# Designing a Nanobody Against the Chaperone NapD

Target, chaperone NapD, numbered sequentially along the chain shown: MTAPPTRPDTAAGELHIASLLVQVRPDREAAVRTALAAMPGTEIALQERAKMVVTLEGPDEGWIAGRMSDIQHLDGVLAALLVFHHAGPAEAGAI

Starting nanobody, numbered the same way: QVQLVESGGGLVQAGGSLRLSCAASGFTFSRRAMHWYRQAPGKEREWVAAIGSSLGLTHYADSVKGRFTISRDNAKNTVYLQMNSLKPEDTAVYYCNVDIFGPGFGFYSYWGQGTQVTVSA

Structure prediction before any mutation:
């Protein structure tokens, strides 16, 4: 696991994007939403009941992996699976 | 209905500059990363740059690093590409792009019509 981004030139950080399918316990939906809202670079892109797509934006792959781990360990999260990866040089028209 | 409308393309001499704009509507612009792609005649469409929604992060293709700058104005729902030190190989149709998850967790890519950039030697 990479440490939080070391900032030699914070303004020049690279955008990395990942999307997770997150399944939560139904009775923990609100608590998980609150926890996700407190995480920088983290957005609930879509929610249907106890399933969410959570999009992560961060300065490198280690940051993304660390945030995925943080989400996987939230109380009430049953699963957090990487479903899309928007690499900067990603294939055109990813779908 | 998602719409992306590019503008600002044109003919410029090598070494010159252009600024492209992409006006966006039909989605929550401030919460989505935005991308520029380009496609030269006879070539595959290639990714050029991206700007994030929440941390101010950007990412550039190696071929444009140091010459192009992506930026956004959330009040105007507009993303920009400032292109400096242009080269003939930058000649292409430039496209604005956004990817959005929709109902049933479908993943949808939206594109503008493109704007032509032509860089003469």
């Amino acid at each position: 696991m990479t440490a939080p981004p070391t900032r030699p030139d914070t303004a020049a950080g690279e955008l990395h994007i990942a999307s997770l399918l997150v399944q939560v316990r139904p009775d923990r939906e609100a608590a998980v939403r609150t926890a996700l809202a407190a995480m920088p670079g983290t957005e609930i892109a879509l929610q249907e009941r106890a399933k969410m797509v959570v999009t992560l934006e961060g300065p490198d792959e280690g940051w993304i992996a660390g945030r995925m781990s943080d989400i996987q360990h939230l109380d009430g999260v049953l699963a957090a699976l990487l479903v899309f990866h928007h690499a900067g040089p990603a294939e055109a028209g990813a779908i | 209905q998602v719409q992306l409308v590019e503008s600002g393309g044109g003919l410029v001499q090598a070494g010159g500059s252009l600024r492209l704009s992409c006006a966006a509507s039909g989605f929550t612009f401030s919460r989505r990363a935005m991308h520029w792609y380009r496609q030269a005649p006879g070539k595959e469409r290639e990714w050029v740059a991206a700007i994030g929604s929440s941390l101010g992060l950007t990412h550039y293709a190696d071929s444009v690093k140091g010459r192009f700058t992506i930026s956004r104005d959330n009040a105007k729902n507009t993303v920009y590409l400032q292109m400096n030190s242009l080269k003939p190989e930058d000649t292409a149709v430039y496209y604005c792009n956004v990817d959005i998850f929709g109902p049933g967790f479908g993943f949808y890519s939206y594109w503008g019509q493109g704007t032509q950039v032509t860089v003469s030697a």

Every structure and every outcome described here is computed, not measured in an experiment.

## Trial 1: Leu57 to Ile

The mutation Leu57 to Ile makes the design far less likely to bind, by the model, so the starting design remains the template. Leu57 lies in CDR2, where it packs against the target's Leu15, Gly58 and Pro59. The variant has no reliably predicted placement, so there are no new contacts to read. Isoleucine is as greasy as leucine but branches closer to the backbone, so side-chain shape probably matters here.

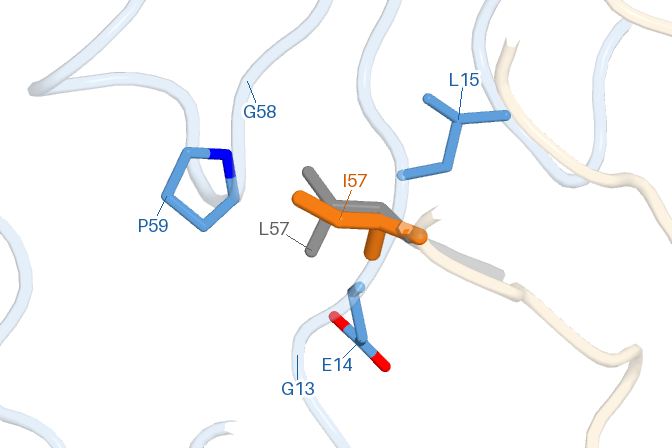
Leu57 to Ile, with the old side chain in gray, the new one in orange and target residues including Leu15, Gly58 and Pro59 in blue, the variant laid onto the earlier design's pose. In every panel, a dashed line is a polar contact in that particular model; the discussion ignores those that don't recur across predictions.

## Trial 2: Ile51 to Leu, Leu57 to Tyr, Phe101 to Tyr

With Ile51 to Leu, Leu57 to Tyr and Phe101 to Tyr made together, the variant is expected to be a far weaker binder, and the template is unchanged. In the template, Ile51 (CDR2) only grazes the target's Leu15, Leu57 packs on Leu15, Gly58 and Pro59, and Phe101 (CDR3) packs on Ser19 and Val53. The model finds no dependable pose for the triple variant. Both tyrosines bring a polar hydroxyl to greasy contacts, which may hurt, but the trial cannot say which mutation is responsible.

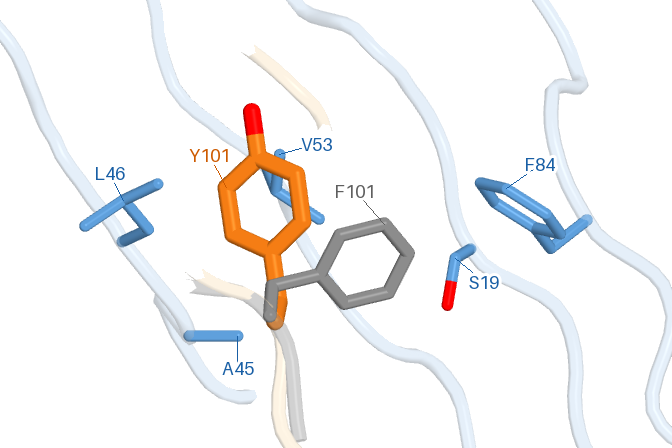
Phe101 to Tyr near the target's Ser19, Leu46, Val53 and Phe84, the variant laid onto the earlier design's pose.

## Trial 3: Arg31 to Thr, Thr58 to Val, Phe101 to Leu

Arg31 to Thr, Thr58 to Val and Phe101 to Leu, tried as a set, rank far worse than the template, which stays in place. Arg31, in CDR1, packs on the target's Glu43 and forms a salt bridge with it. Thr58, in CDR2, shares a backbone-to-backbone hydrogen bond with Leu15, and Phe101 packs on Ser19 and Val53. Again the prediction offers no trustworthy pose. Threonine has no charge to offer Glu43, a likely cost, though the three effects cannot be separated.

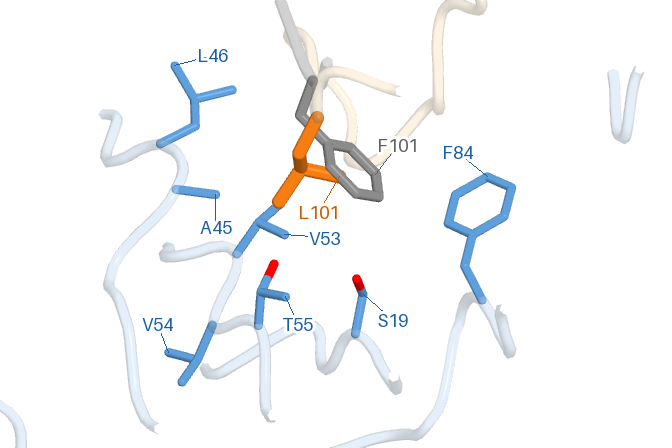
Phe101 to Leu near the target's Ser19, Leu46, Val53 and Phe84, the variant laid onto the earlier design's pose.

## Trial 4: Gly102 to Ser

Gly102 to Ser is expected to reduce affinity greatly, and the template does not change. Gly102 sits in CDR3 and makes only slight contact with the target's Leu46. The variant's binding pose is unresolved. Since glycine has no side chain, even a small addition may disturb the loop or crowd its surroundings.

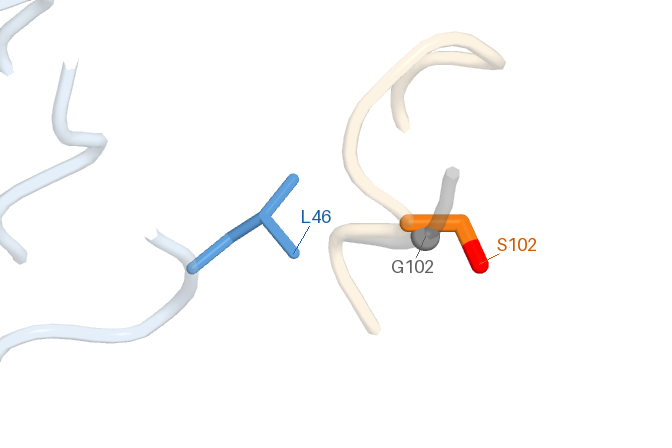
Gly102 to Ser beside the target's Leu46, the variant laid onto the earlier design's pose.

## Trial 5: Ile51 to Val

Ile51 to Val leaves predicted binding about the same, and the template is kept. In CDR2, Ile51 brushes the target's Leu15, and Val51 does likewise. Valine is slightly smaller but equally nonpolar, so with so little contact at stake, the near-tie is unsurprising.

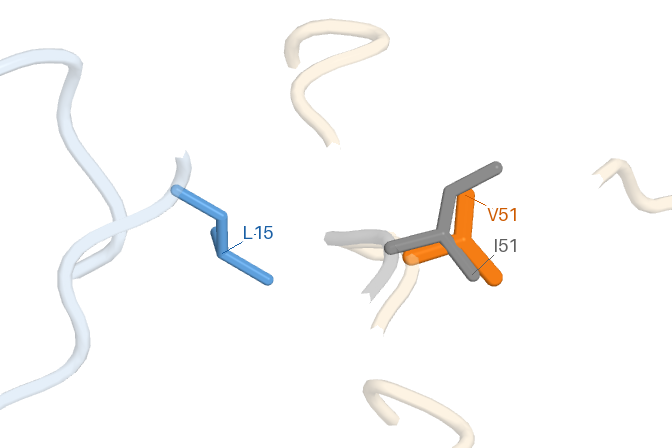
Ile51 to Val beside the target's Leu15.

## Trial 6: Ser53 to Thr, Leu55 to Glu, Phe105 to Ile

Together, Ser53 to Thr, Leu55 to Glu and Phe105 to Ile make binding far less likely, by the model, and the template stands. Ser53 (CDR2) hydrogen-bonds to the target's Glu57 through both its backbone and its side chain. Leu55 (CDR2) packs on Gly41, while Phe105 (CDR3) packs on Leu21, Leu46, Glu48, Lys51 and Val53. No pose of the variant can be trusted. Replacing Phe105 removes an aromatic ring from a broad contact, a plausible loss, but the blame cannot be assigned to one mutation.

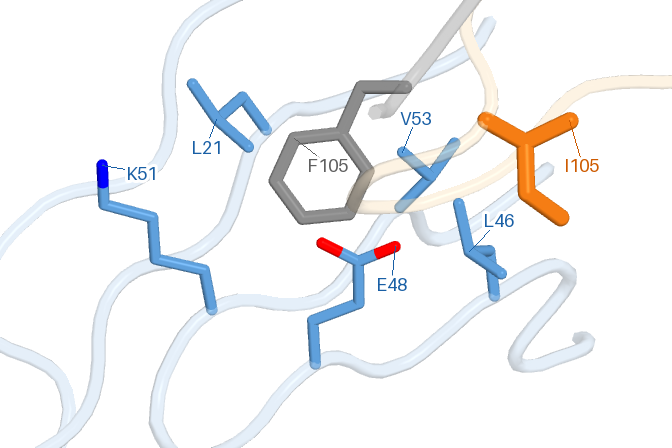
Phe105 to Ile near the target's Leu21, Leu46, Glu48, Lys51 and Val53, the variant laid onto the earlier design's pose.

## Trial 7: Phe107 to Leu

Phe107 to Leu ranks better than the template, so Leu107 is carried forward. Phe107, in CDR3, packs on the target's Phe84 and Ile95; Leu107 keeps Phe84 but gives up Ile95. Elsewhere, the backbone hydrogen bond from Gly104 to Glu48 disappears. These contacts show losses only, so they do not explain the gain.

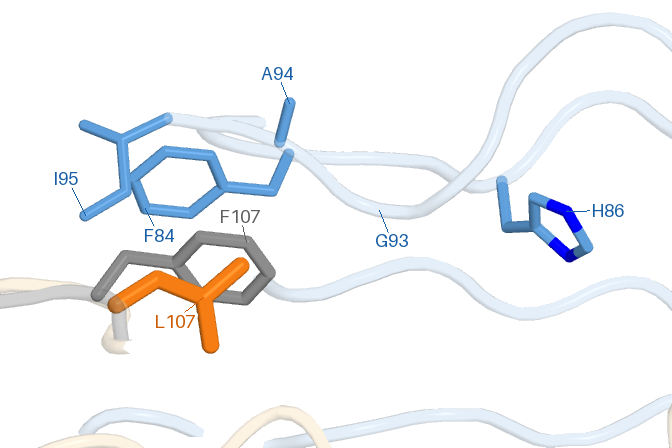
Phe107 to Leu near the target's Phe84, His86 and Ile95.

## Trial 8: Ser53 to Pro

Ser53 to Pro is expected to be a far weaker binder than the template, which keeps Ser53. The serine's backbone and side-chain hydrogen bonds to the target's Glu57 both vanish, leaving Pro53 merely packed against that residue. Arg31 also stops packing on Glu43, and the His59 side chain loses its hydrogen bond to the backbone of Leu15. New contacts from Ala33 to Ile17 and from Ser54 to Gly41 do not make up for this in the ranking. Proline has no polar side chain to offer Glu57, which probably contributes.

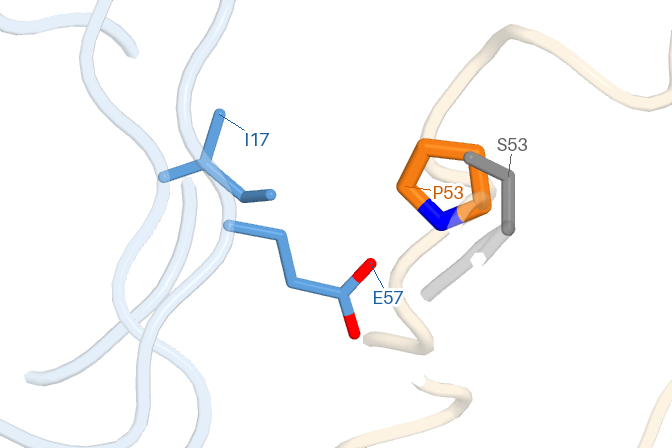
Ser53 to Pro near the target's Ile17 and Glu57.

## Trial 9: Ala33 to His, Gly52 to Met, Phe101 to Leu

The combination of Ala33 to His, Gly52 to Met and Phe101 to Leu ranks far worse, and the template is retained. Ala33 (CDR1) lightly touches the target's Ile17 and Glu57, and Gly52 (CDR2) lightly touches Leu15 and Glu57. Phe101 now packs on Phe84 as well as Ser19 and Val53. The variant yields no firm pose. Two small residues become much larger, so crowding is a reasonable suspicion, but this trial alone cannot separate the three changes.

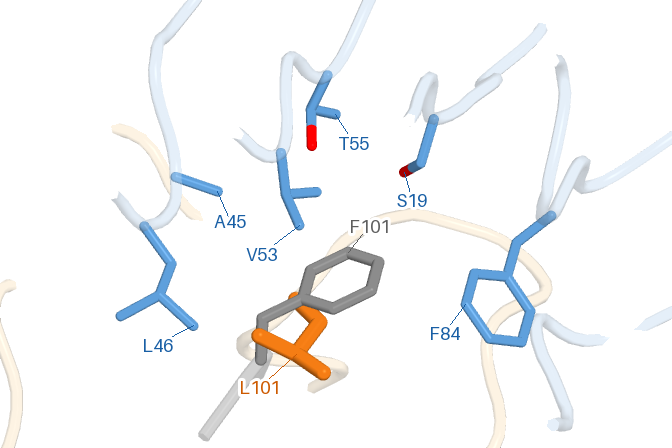
Phe101 to Leu near the target's Ser19, Leu46, Val53 and Phe84, the variant laid onto the earlier design's pose.

## Trial 10: Phe101 to Leu

On its own, Phe101 to Leu is expected to reduce affinity sharply, so the template keeps its phenylalanine. Phe101 packs on the target's Ser19, Val53 and Phe84, and with leucine the model no longer settles on a pose. Leucine is nonpolar too, so what is missing is probably the flat aromatic ring.

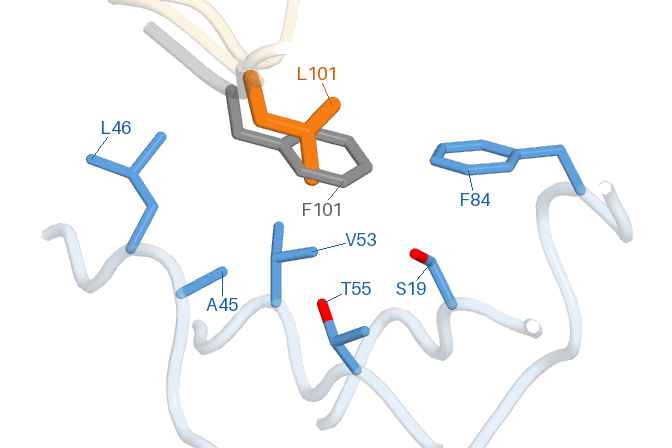
Phe101 to Leu near the target's Ser19, Leu46, Val53 and Phe84.

## Trial 11: Asp99 to Asn

Asp99 to Asn is more likely to bind than the template, by the model, and Asn99 joins Leu107 in the new template. Residue 99 is in CDR3 and has no steady contact with the target before or after. The mutation removes a negative charge while barely altering size, but the contacts do not reveal why that helps.

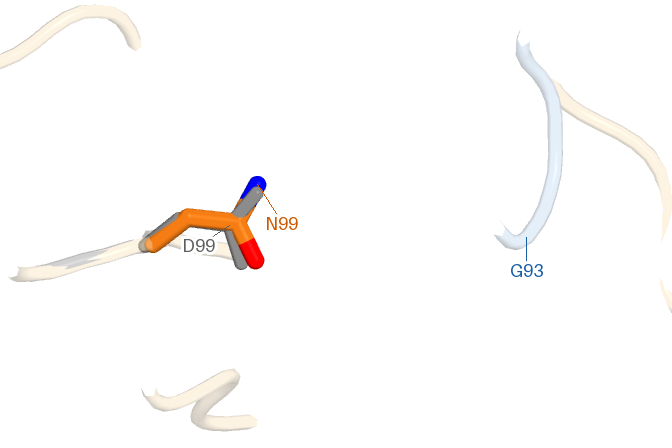
Asp99 to Asn, with the target's Gly93 drawn.

## Trial 12: Ala33 to Glu

Ala33 to Glu ranks worse, and the template goes on unaltered. Ala33 lightly touches the target's Ile17 and Glu57. Glu33 does pack on Ile17, but it also sets a negative charge close to that of Glu57, and the likely repulsion is a sensible reason for the drop. Trp47 meanwhile loses its packing on His86, and the His59 side chain its hydrogen bond to the backbone of Leu15.

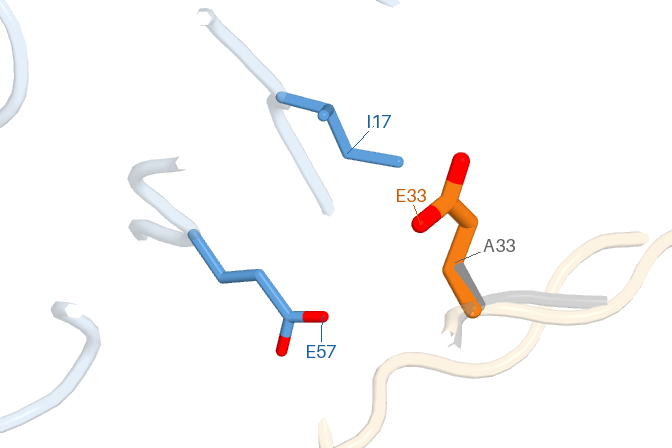
Ala33 to Glu near the target's Ile17 and Glu57.

## Trial 13: Gly52 to Met

Gly52 to Met, now alone, is expected to be a much weaker binder, and the template holds. Gly52 just touches the target's Leu15 and Glu57, and the methionine variant has no convincing pose. A long side chain probably does not fit where glycine sits so near the target.

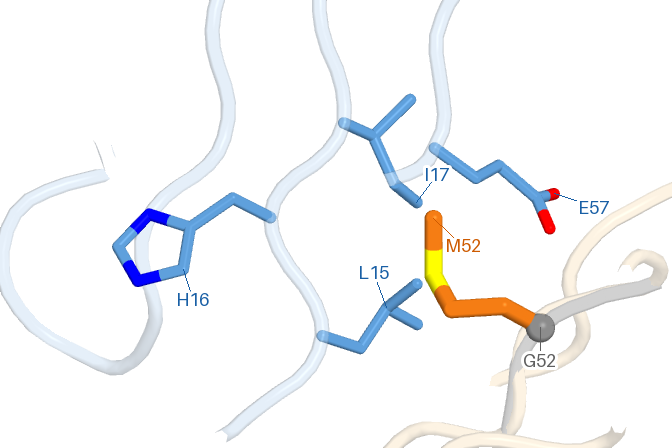
Gly52 to Met near the target's Leu15, His16, Ile17 and Glu57, the variant laid onto the earlier design's pose.

## Trial 14: Arg31 to Asp

Arg31 to Asp is less likely to bind, by the model, so Arg31 stays in the template. There it packs on the target's Glu43, forms a salt bridge with it, and hydrogen-bonds through its side chain to the backbone of Ile44. Asp31 loses all of this and places a negative charge near the negative Glu43, so attraction probably turns to repulsion.

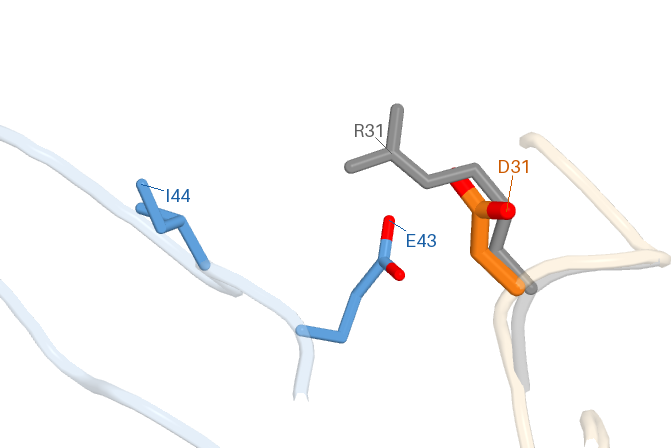
Arg31 to Asp near the target's Glu43 and Ile44.

## Trial 15: Leu57 to Tyr

Leu57 to Tyr is expected to reduce affinity, and the template keeps leucine. Tyr57 still packs on the target's Leu15, Gly58 and Pro59 and even adds Gly13. The contact list therefore does not explain the result; tyrosine's extra bulk or its polar hydroxyl may suit this spot poorly.

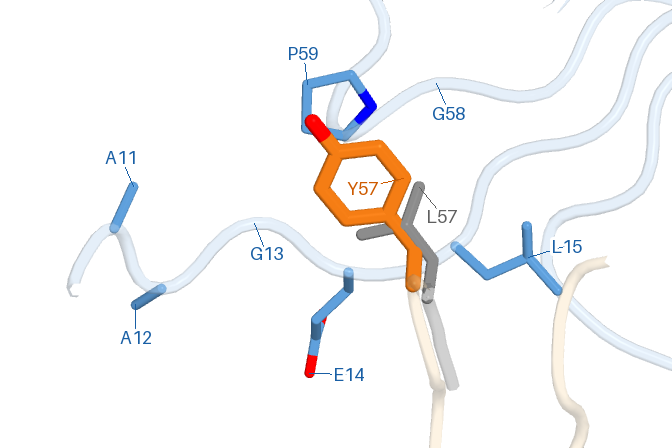
Leu57 to Tyr near the target's Gly13, Leu15, Gly58 and Pro59.

## Trial 16: Arg31 to Lys, Ser54 to Leu, Gly106 to Arg

Arg31 to Lys, Ser54 to Leu and Gly106 to Arg, made together, rank better than the template, and all three are carried forward. Lys31 keeps the packing and salt bridge with the target's Glu43 but loses the hydrogen bond to Ile44. In CDR2, Leu54 gives up its side-chain hydrogen bond to Glu57, keeps the backbone one, and packs on Gly41, Thr42, Glu43 and Glu57. Residue 106, in CDR3, has no steady contact either way. Nearby, Leu55 gains Pro40 and Trp63, and Phe105 gains Met52. The added nonpolar packing may help, but the trial does not isolate any one mutation.

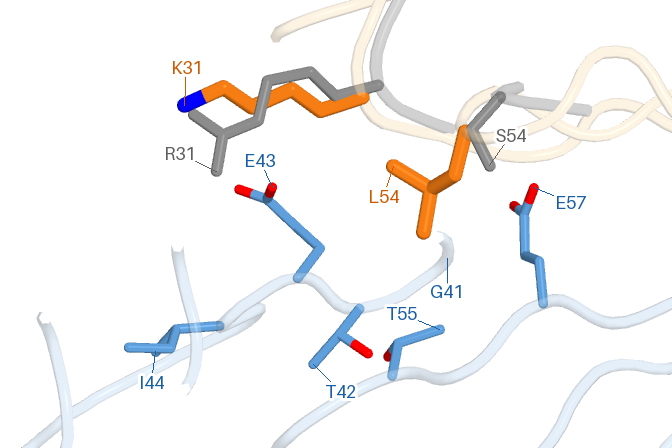
Ser54 to Leu and Arg31 to Lys near the target's Gly41, Thr42, Glu43 and Glu57.

## The final design

The last template is the best overall, and ranks far better than the starting design. It carries Lys31, Leu54, Asn99, Arg106 and Leu107: QVQLVESGGGLVQAGGSLRLSCAASGFTFSKRAMHWYRQAPGKEREWVAAIGSLLGLTHYADSVKGRFTISRDNAKNTVYLQMNSLKPEDTAVYYCNVNIFGPGFRLYSYWGQGTQVTVSA

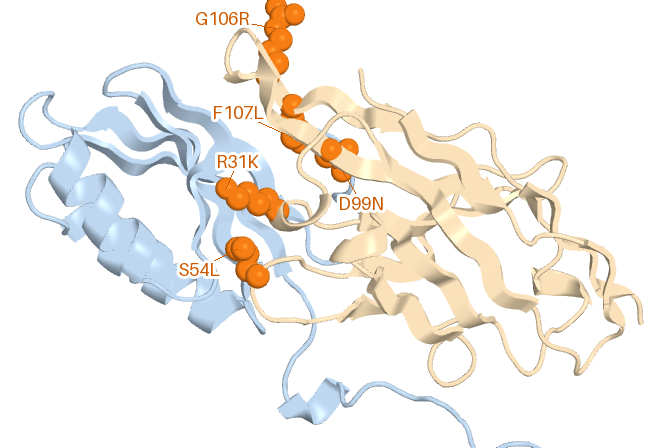
The whole final complex, with the target in pale blue, the binder in pale orange and the side chains that differ from the start as orange spheres.

## What this target wants from a binder

The predictions favor a positive charge at position 31, facing the target's Glu43: arginine and lysine both keep the salt bridge, while aspartate ranks worse. They also favor avoiding negative charge at position 33, near Glu57.

In CDR2, position 57 favors leucine over both isoleucine and tyrosine against Leu15, Gly58 and Pro59. Ser53 is best kept for its hydrogen bonds to Glu57, and proline there is strongly disfavored. Gly52 should stay small. Leucine at 54 looks promising beside Gly41 and Thr42, though it was tested only alongside other changes.

In CDR3, position 101 calls for phenylalanine against Ser19, Val53 and neighboring nonpolar residues; leucine fails there in the model even alone. Phe105 makes a similarly broad contact, but its replacement was tried only in combination. Gly102 is best left as glycine, and leucine is preferred to phenylalanine at 107, against Phe84. Asparagine is favored over aspartate at 99, for reasons the contacts leave open.